# Fitting a helical minibinder to a DUF1508 protein

The site on this DUF1508 domain-containing protein from Burkholderiaceae posed a mixed chemical problem. A helix displayed hydrophobic side chains among charged ones, while nearby loops offered aromatic rings and exposed backbone. A binder had to cover the greasy surfaces without leaving the polar groups short of partners.

Target sequence: MEDSFFYKNHDVVMELSERTFGHWHWSYTLDGQGTFESQCDAFGTRELAMVDAKSNAQARIDRASS

Starting 93-residue minibinder: GKTANERLVEIEKQAKDEPPKLSKEQKRAIERLLRRLRHRLRHHHDWRHDYREARADIVDLGDEGIIDPVAAREANKAVNRVALKAALRRLAQ

Predicted complex (target, then binder):
């Protein structure tokens, strides 16, 4: 699980893919159930896609915890 | 019509294997673009919109003949680095 992390007791497993050169996309599974993915944006680097996925997941978890 | 991302992929393919060699005018254009991006990122904490606009600006500079594919590749690399810093800062908050 190279691209997984815990956040506030939730398990996030990310998948990052370069669909074409320089077009990175992300998806993640939250607690082994719900799958979410980047919509229309492509990222120029893997790291940018990874940071966006983490930010998206943390915001989703925070919203659900409030 | 191709998106800015698709145009930048094509530019990268055209520029590959060529060493960076930028004219003064190309360096100035890139510096102005980066200064504007940094300014926007400092005042906007949603980096995604500013990032997309900066990449579109690179394509526009290329279409206007102000920069060539090698310069566009260097500008894209710099834009990605600046955006990553902003994205990481926001994630840490």
């Amino acid at each position: 699980m190279e691209d997984s992390f815990f956040y506030k007791n939730h398990d996030v497993v990310m998948e990052l893919s370069e669909r074409t050169f320089g077009h990175w996309h992300w998806s993640y599974t939250l607690d082994g159930q719900g799958t979410f993915e980047s919509q229309c944006d492509a990222f120029g680097t893997r790291e940018l896609a990874m940071v966006d996925a983490k930010s998206n997941a943390q915001a989703r978890i925070d919203r659900a915890s409030s | 019509g191709k998106t800015a991302n698709e145009r930048l992929v094509e530019i990268e393919k055209q520029a590959k294997d060529e060493p960076p060699k930028l004219s003064k005018e190309q360096k100035r254009a890139i510096e102005r673009l980066l200064r504007r991006l940094r300014h926007r990122l400092r005042h906007h904490h949603d980096w995604r919109h500013d990032y997309r606009e900066a990449r579109a600006d690179i394509v526009d500079l290329g279409d206007e003949g102000i920069i060539d594919p090698v310069a566009a590749r260097e500008a894209n690399k710099a834009v990605n680095r600046v955006a990553l810093k902003a994205a990481l800062r926001r994630l840490a908050q």

All structures and binding effects here were computed, and experiments might show something different. Each step mutated the parent, meaning the best binder so far, and was judged against it.

## Step 1

Two mutations were made to the binder: R48->H and L88->K. R48 had formed a salt bridge with target D52, and L88 had rested on target V51. The predicted outcome for binding was an improvement, and this variant became the parent.

H48 hydrogen-bonded to target D52 and packed against target F43, while K88 kept the contact with target V51 and added a salt bridge to target E47. Each combined packing with a polar bond, which may have outweighed the packing lost at binder N5 and N80.

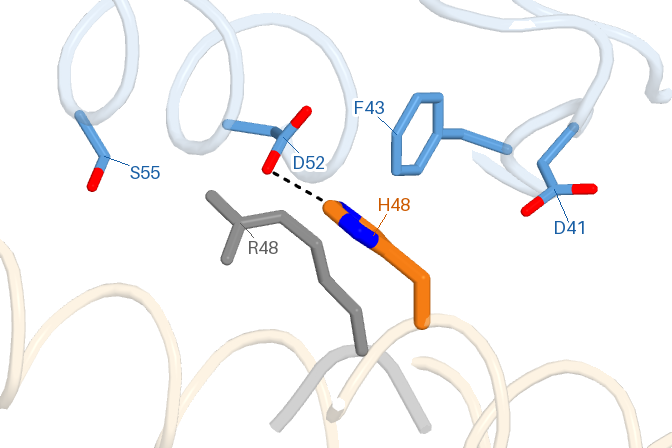
R48->H beside target D41, F43, D52 and S55, with the old side chain gray, the new one orange and target residues blue. Throughout, dashed lines are the polar contacts of just the one model drawn; a bond that most other predictions lack is treated as absent in the text.

## Step 2

Binder Y51 hydrogen-bonded to the backbone of target G44 and lay against target L48. R55 grazed target G22 and G44, and L91 covered target V51, K54 and S55. When Y51->W, R55->A and L91->K were introduced, the modelled complex was far weaker.

No reliable pose emerged. Losing the tyrosine hydroxyl or placing a charge near target K54 could have been responsible.

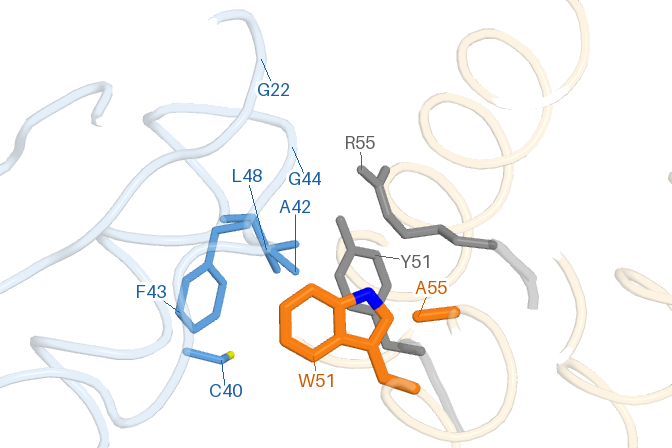
Y51->W and R55->A near target G22, F43, G44 and L48.

## Step 3

Binder N5 touched target H23, and N80 sat against target G44 and T45. With N5->Q and N80->Q, predicted binding went down sharply.

The binder could not be placed with confidence. Both mutations kept the amide and added one methylene, suggesting that at least one site was sensitive to where that amide lay.

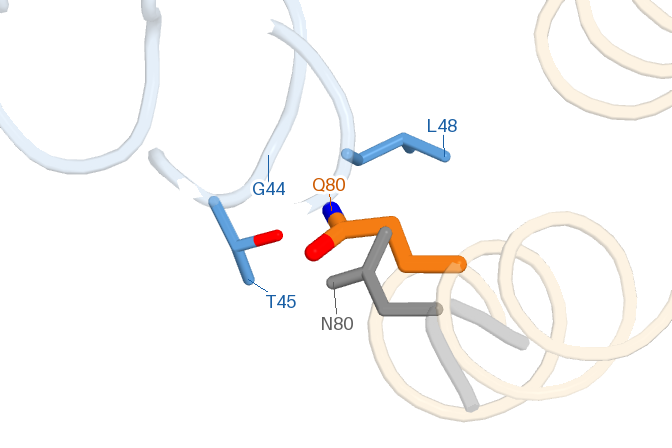
N80->Q beside target G44, T45 and L48.

## Step 4

The binder received N5->F, Y51->H, L84->K and L91->F. N5 had touched target H23, Y51 target G44 and L48, and both leucines the target helix around V51. The computed outcome was a large decline in binding.

There was no dependable structure to inspect. One possible cost was putting a charged lysine where L84 had covered target L48 and V51.

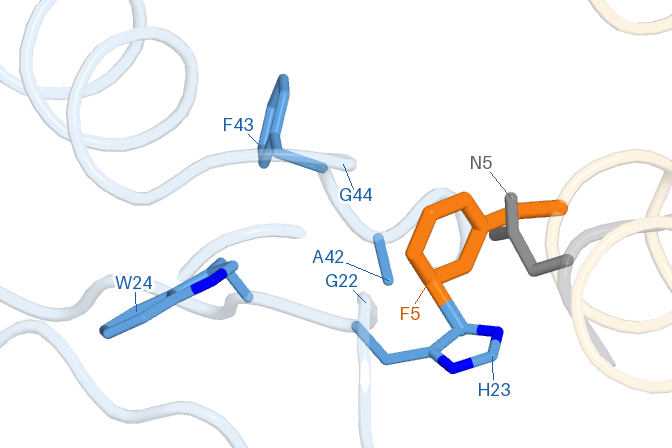
N5->F near target G22, H23, W24 and A42.

## Step 5

On binder helix 3, W47 lay across target F43, L48 and D52, while R55 only brushed target G22 and G44. When W47->H and R55->L were introduced, the complex was predicted to be much weaker.

Its geometry was uncertain, but histidine probably could not cover the hydrophobic surface that the larger indole had spanned. R55->L may also have contributed.

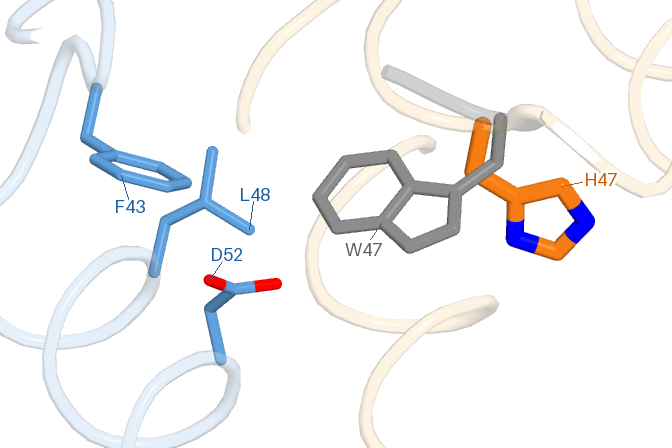
W47->H beside target F43, L48 and D52.

## Step 6

Binder N5, V9 and A87 touched target H23, F21 and V51, respectively, and R52 formed a salt bridge with target D41. With N5->Q, V9->W, R52->N and A87->M, predicted binding went down.

Q5 hydrogen-bonded to the backbone of target G22, W9 stayed on target F21, and binder W47 and R55 gained hydrogen bonds. However, N52 traded the salt bridge for a hydrogen bond, and M87 only skimmed target V51 and S55. Those losses may have outweighed the new bonds.

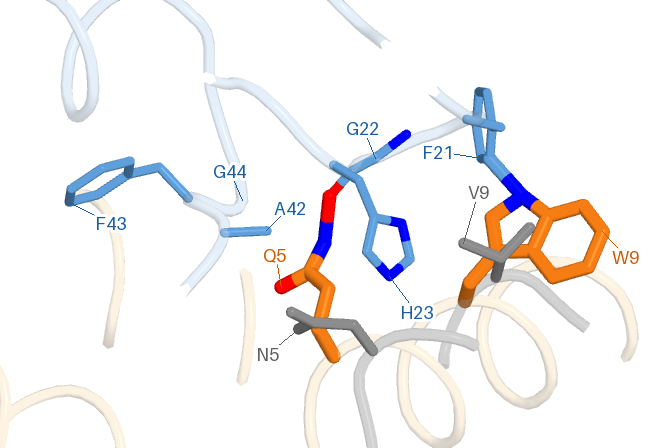
N5->Q and V9->W near target F21, G22 and H23.

## Step 7

The mutations N5->I and N80->Q replaced the asparagines facing target H23 and target G44 and T45. The predicted outcome was a steep decline in binding.

No trustworthy pose was found. N80->Q was shared with step 3, which made it a suspect, although it was never tested alone.

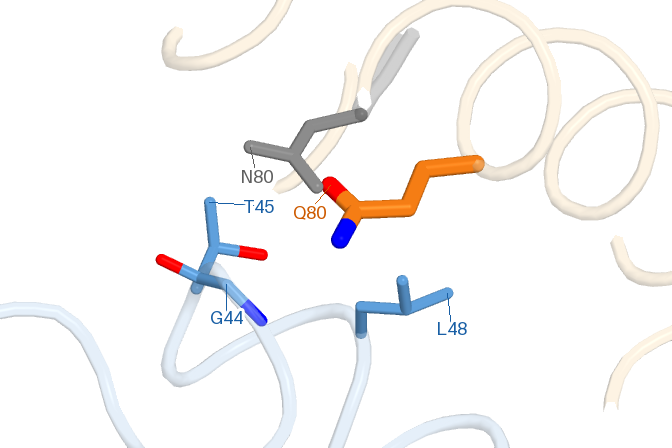
N80->Q with target G44, T45 and L48.

## Step 8

Binder E6 and R55 made only glancing contacts, whereas A87 and L91 both rested on target V51. When E6->K, R55->T, A87->L and L91->D were introduced, the modelled complex was far weaker.

The new contacts could not be established. Leucine may have crowded position 87, and aspartate at 91 would be costly to bury against a valine.

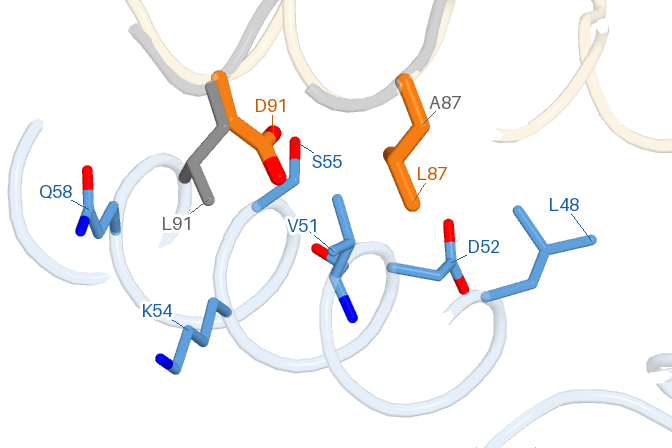
L91->D and A87->L, overlaid on the parent's pose, near target V51, K54 and S55.

## Step 9

Binder N5 touched target H23, while L8 on helix 1 and D68 in a loop had no lasting target contact. With N5->S, L8->D and D68->S, predicted binding went up, and all three were carried forward.

S5 stayed against target H23, and D8 now packed against that histidine and hydrogen-bonded to it. Binder E12 gained contact with target F21, although R52 lost its salt bridge to target D41. S68 remained outside the interface, so a better polar match around target H23 was a plausible explanation.

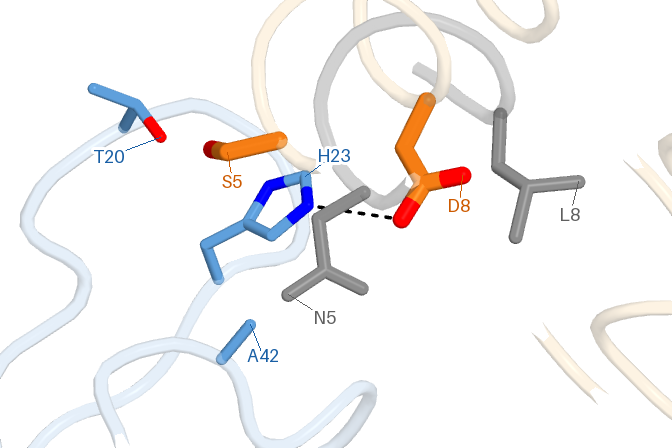
N5->S and L8->D beside target T20, H23 and A42.

## Step 10

Two mutations were made: W47->L, where tryptophan had spanned target F43, L48 and D52, and L91->Y, where leucine had met target V51, K54 and S55. The computed outcome was a large decline in binding.

The binder's placement was unresolved. Leucine may have been too small for the first site, or tyrosine too bulky for the second.

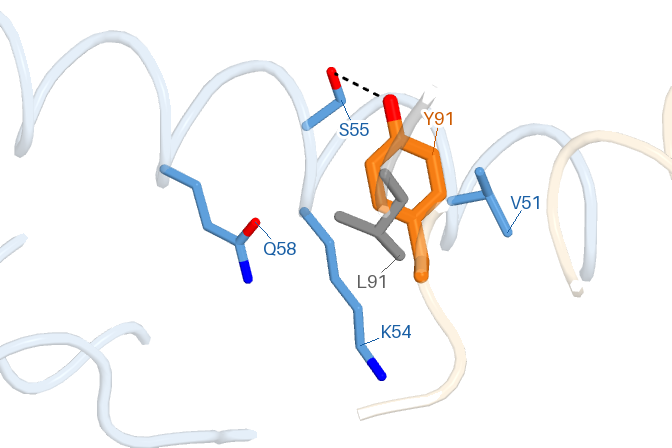
L91->Y beside target V51, K54, S55 and Q58.

## Step 11

Binder A4, V59, A86 and R89 all lacked persistent contact with the target. When A4->H, V59->L, A86->V and R89->K were introduced, the predicted complex was tighter, making this the new parent.

Of the new residues, only H4 even grazed the target, at H23. Elsewhere, binder S5 gained hydrogen bonds with target H23 and the backbone of target F21, R52 met target A42, and D8 lost its packing against target H23. The mutated residues' own contacts did not explain the gain; the helices may have settled differently.

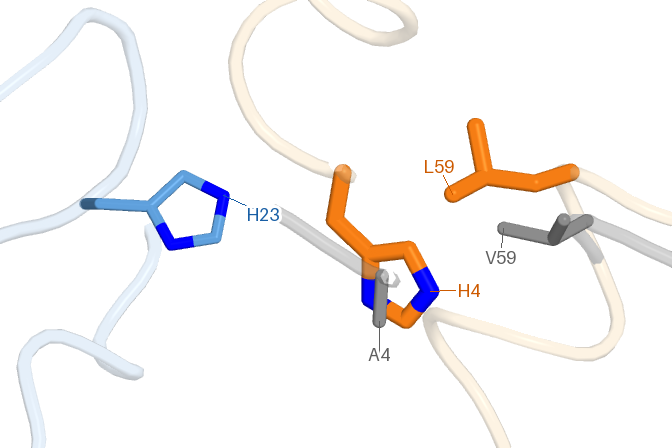
A4->H and V59->L, shown with target H23.

## Step 12

Binder E12 touched target F21, N80 target G44 and T45, and A83 target L48, while K88 paired with target E47. With E12->D, N80->E, A83->G and K88->G, predicted binding fell a long way.

No credible pose resulted. Glycine could not preserve the salt bridge, and two glycines may also have loosened helix 4.

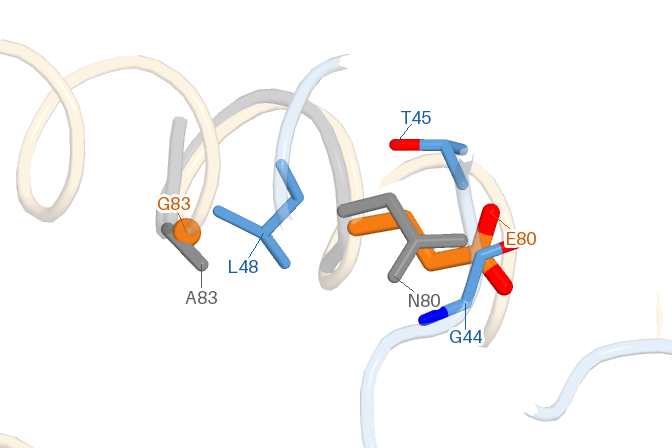
N80->E and A83->G, overlaid on the parent's pose, near target G44, T45 and L48.

## Step 13

The binder received D8->Y and A83->Y. D8 had hydrogen-bonded to target H23 and touched target F21, and A83 had sat against target L48. The predicted outcome was a severe decline in binding.

The interface could not be modelled reliably. A tyrosine may not have fitted where a methyl group had sufficed, and target H23 also lost its carboxylate partner.

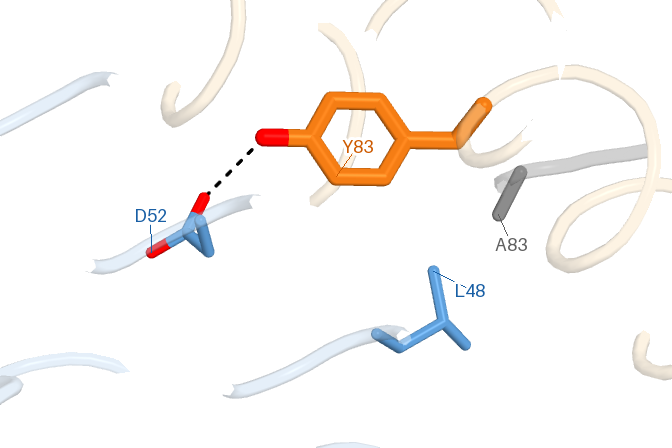
A83->Y beside target L48 and D52.

## Step 14

Binder D8 and Y51 supplied hydrogen bonds to target H23 and the backbone of target G44, respectively. When D8->W and Y51->Q were introduced, the computed complex was much weaker.

Without a firm pose, the cause remained open. Both bonds were at risk, and glutamine had no ring to lay against target L48.

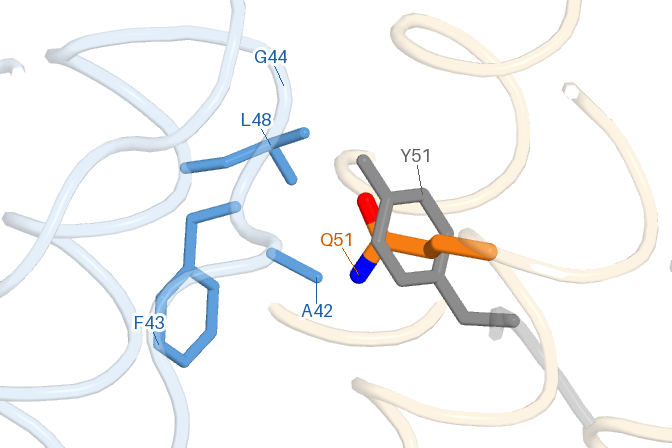
Y51->Q near target A42, F43, G44 and L48.

## Step 15

Binder E12 leaned on target F21, L84 on target E47, L48 and V51, and A87 on target V51. With E12->W, L84->Y and A87->D, expected binding went down steeply.

No clear arrangement emerged. Aspartate may have been unwelcome beside the target's hydrophobic V51 and acidic D52, and either new ring could have caused crowding.

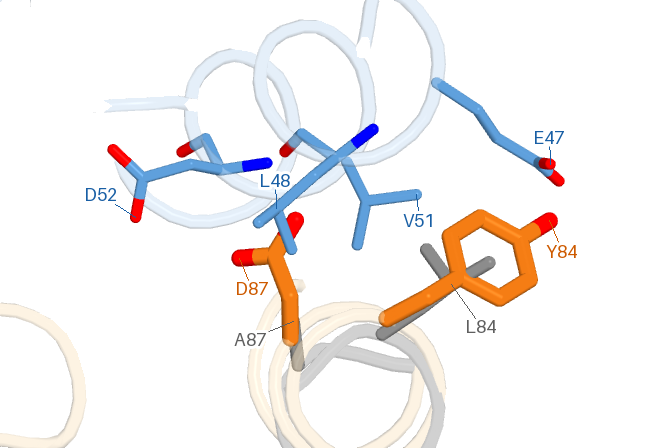
L84->Y and A87->D, overlaid on the parent's pose, near target E47, L48, V51 and D52.

## Step 16

Four mutations were made: S5->E, E25->A, W47->H and Y51->F. S5 had hydrogen-bonded with target T20, F21 and H23, E25 had no regular target partner, and W47 and Y51 had both touched target L48. The predicted outcome was a large decline in binding.

The pose was again uncertain. Phenylalanine lacked the hydroxyl to bond with target G44, glutamate may have disrupted the serine's network, and W47->H was already under suspicion from step 5.

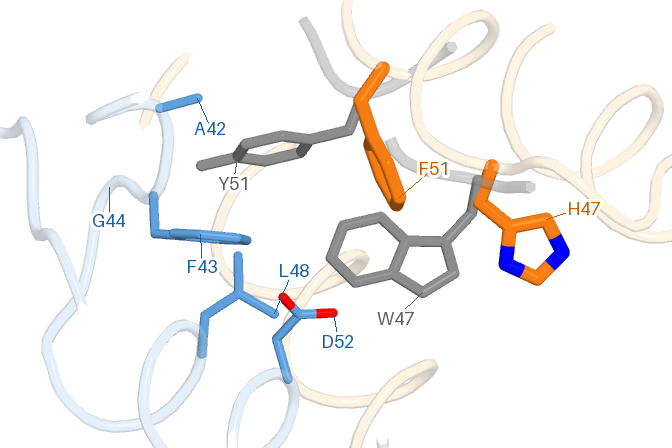
Y51->F and W47->H, overlaid on the parent's pose, near target F43, G44, L48 and D52.

## Step 17

On binder helix 4, N80 rested against target G44 and T45, while K88 formed a salt bridge with target E47 and touched target V51. When N80->H and K88->Y were introduced, the modelled complex was weaker.

H80 kept both contacts and added a hydrogen bond to the backbone of target G44. Y88 still touched target V51 but replaced the salt bridge with a hydrogen bond. Binder L91 reached target Q58, while L84 slipped off target V51. The lost charge pair and leucine contact may have mattered more than the additions.

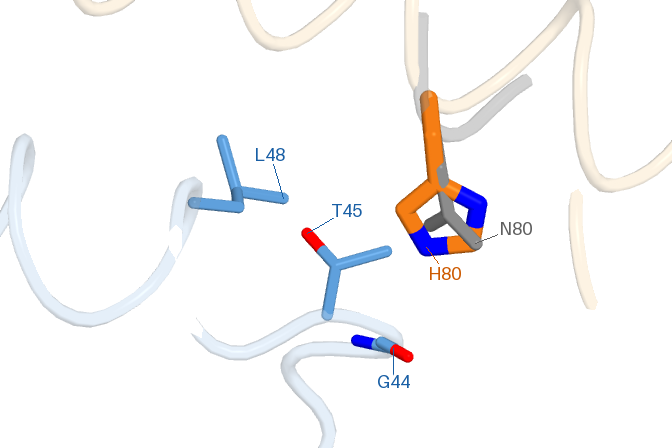
N80->H beside target G44, T45 and L48.

## Step 18

Binder H48 engaged target F43 and D52, while Y51 and N80 both met the target loop at G44. With H48->Y, Y51->N and N80->H, predicted binding dropped sharply.

No convincing pose was obtained. Since H80 had allowed one in step 17, suspicion fell more on the helix 3 mutations, which threatened the hydrogen bonds to target D52 and G44.

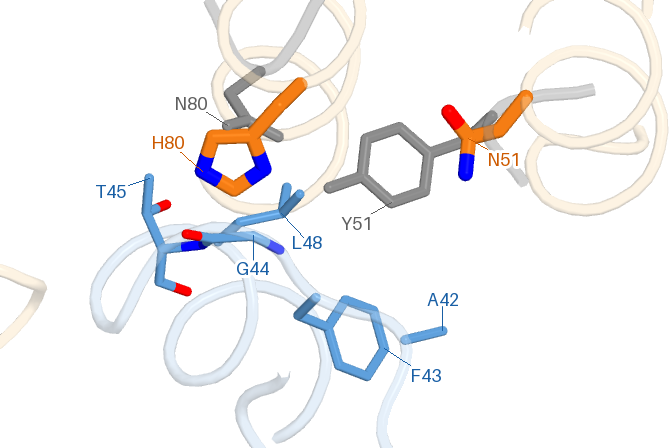
N80->H and Y51->N, overlaid on the parent's pose, near target G44, T45 and L48.

## Step 19

The binder received R52->L, R55->Y, L84->M and K88->Y. R52 had touched target C40 and A42, R55 had skimmed the target around G22 and G44, and L84 and K88 had both met target E47 and V51. The computed outcome was a large decline in binding.

The new contacts could not be assigned. K88->Y again removed the charge facing target E47, but the deeper fall than in step 17 suggested further costs among the other mutations.

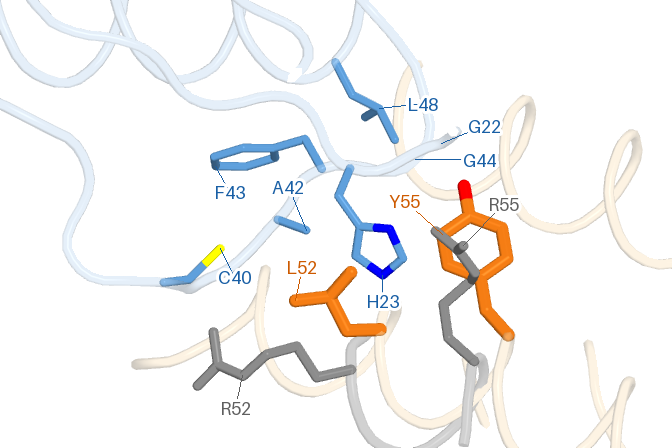
R55->Y and R52->L near target G22, H23, C40, A42 and G44.

## What the predictions favored

The best design came from step 11 and was predicted to bind far better than the start. It carried R48->H and L88->K from step 1; N5->S, L8->D and D68->S from step 9; and A4->H, V59->L, A86->V and R89->K from step 11.

Final sequence: GKTHSERDVEIEKQAKDEPPKLSKEQKRAIERLLRRLRHRLRHHHDWHHDYREARADILDLGDEGIISPVAAREANKAVNRVALKVAKKRLAQ

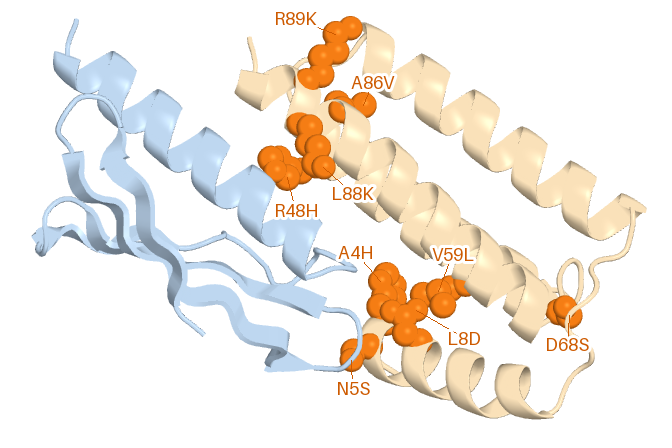
The final complex, with the target pale blue, the binder pale orange and side chains that differ from the start as orange spheres.

Because mutations always came in groups, preferences at single positions remained inferences. On binder helix 1, the predictions favored small polar residues, S5 and D8, around target H23, with V9 and E12 against target F21. On helix 3 they favored aromatic side chains: a broad W47 over target F43 and L48, H48 bonding to target D52, and Y51 reaching the backbone of target G44.

On helix 4, they favored a compact N80 by the target loop, small A83 and A87 and aliphatic L84 and L91 over the patch formed by target L48 and V51, and a positive K88 beside target E47. They disfavored variants that replaced W47 or Y51, put bulk or charge at those alanines and leucines, or gave up the lysine's salt bridge, even when new hydrogen bonds appeared in exchange.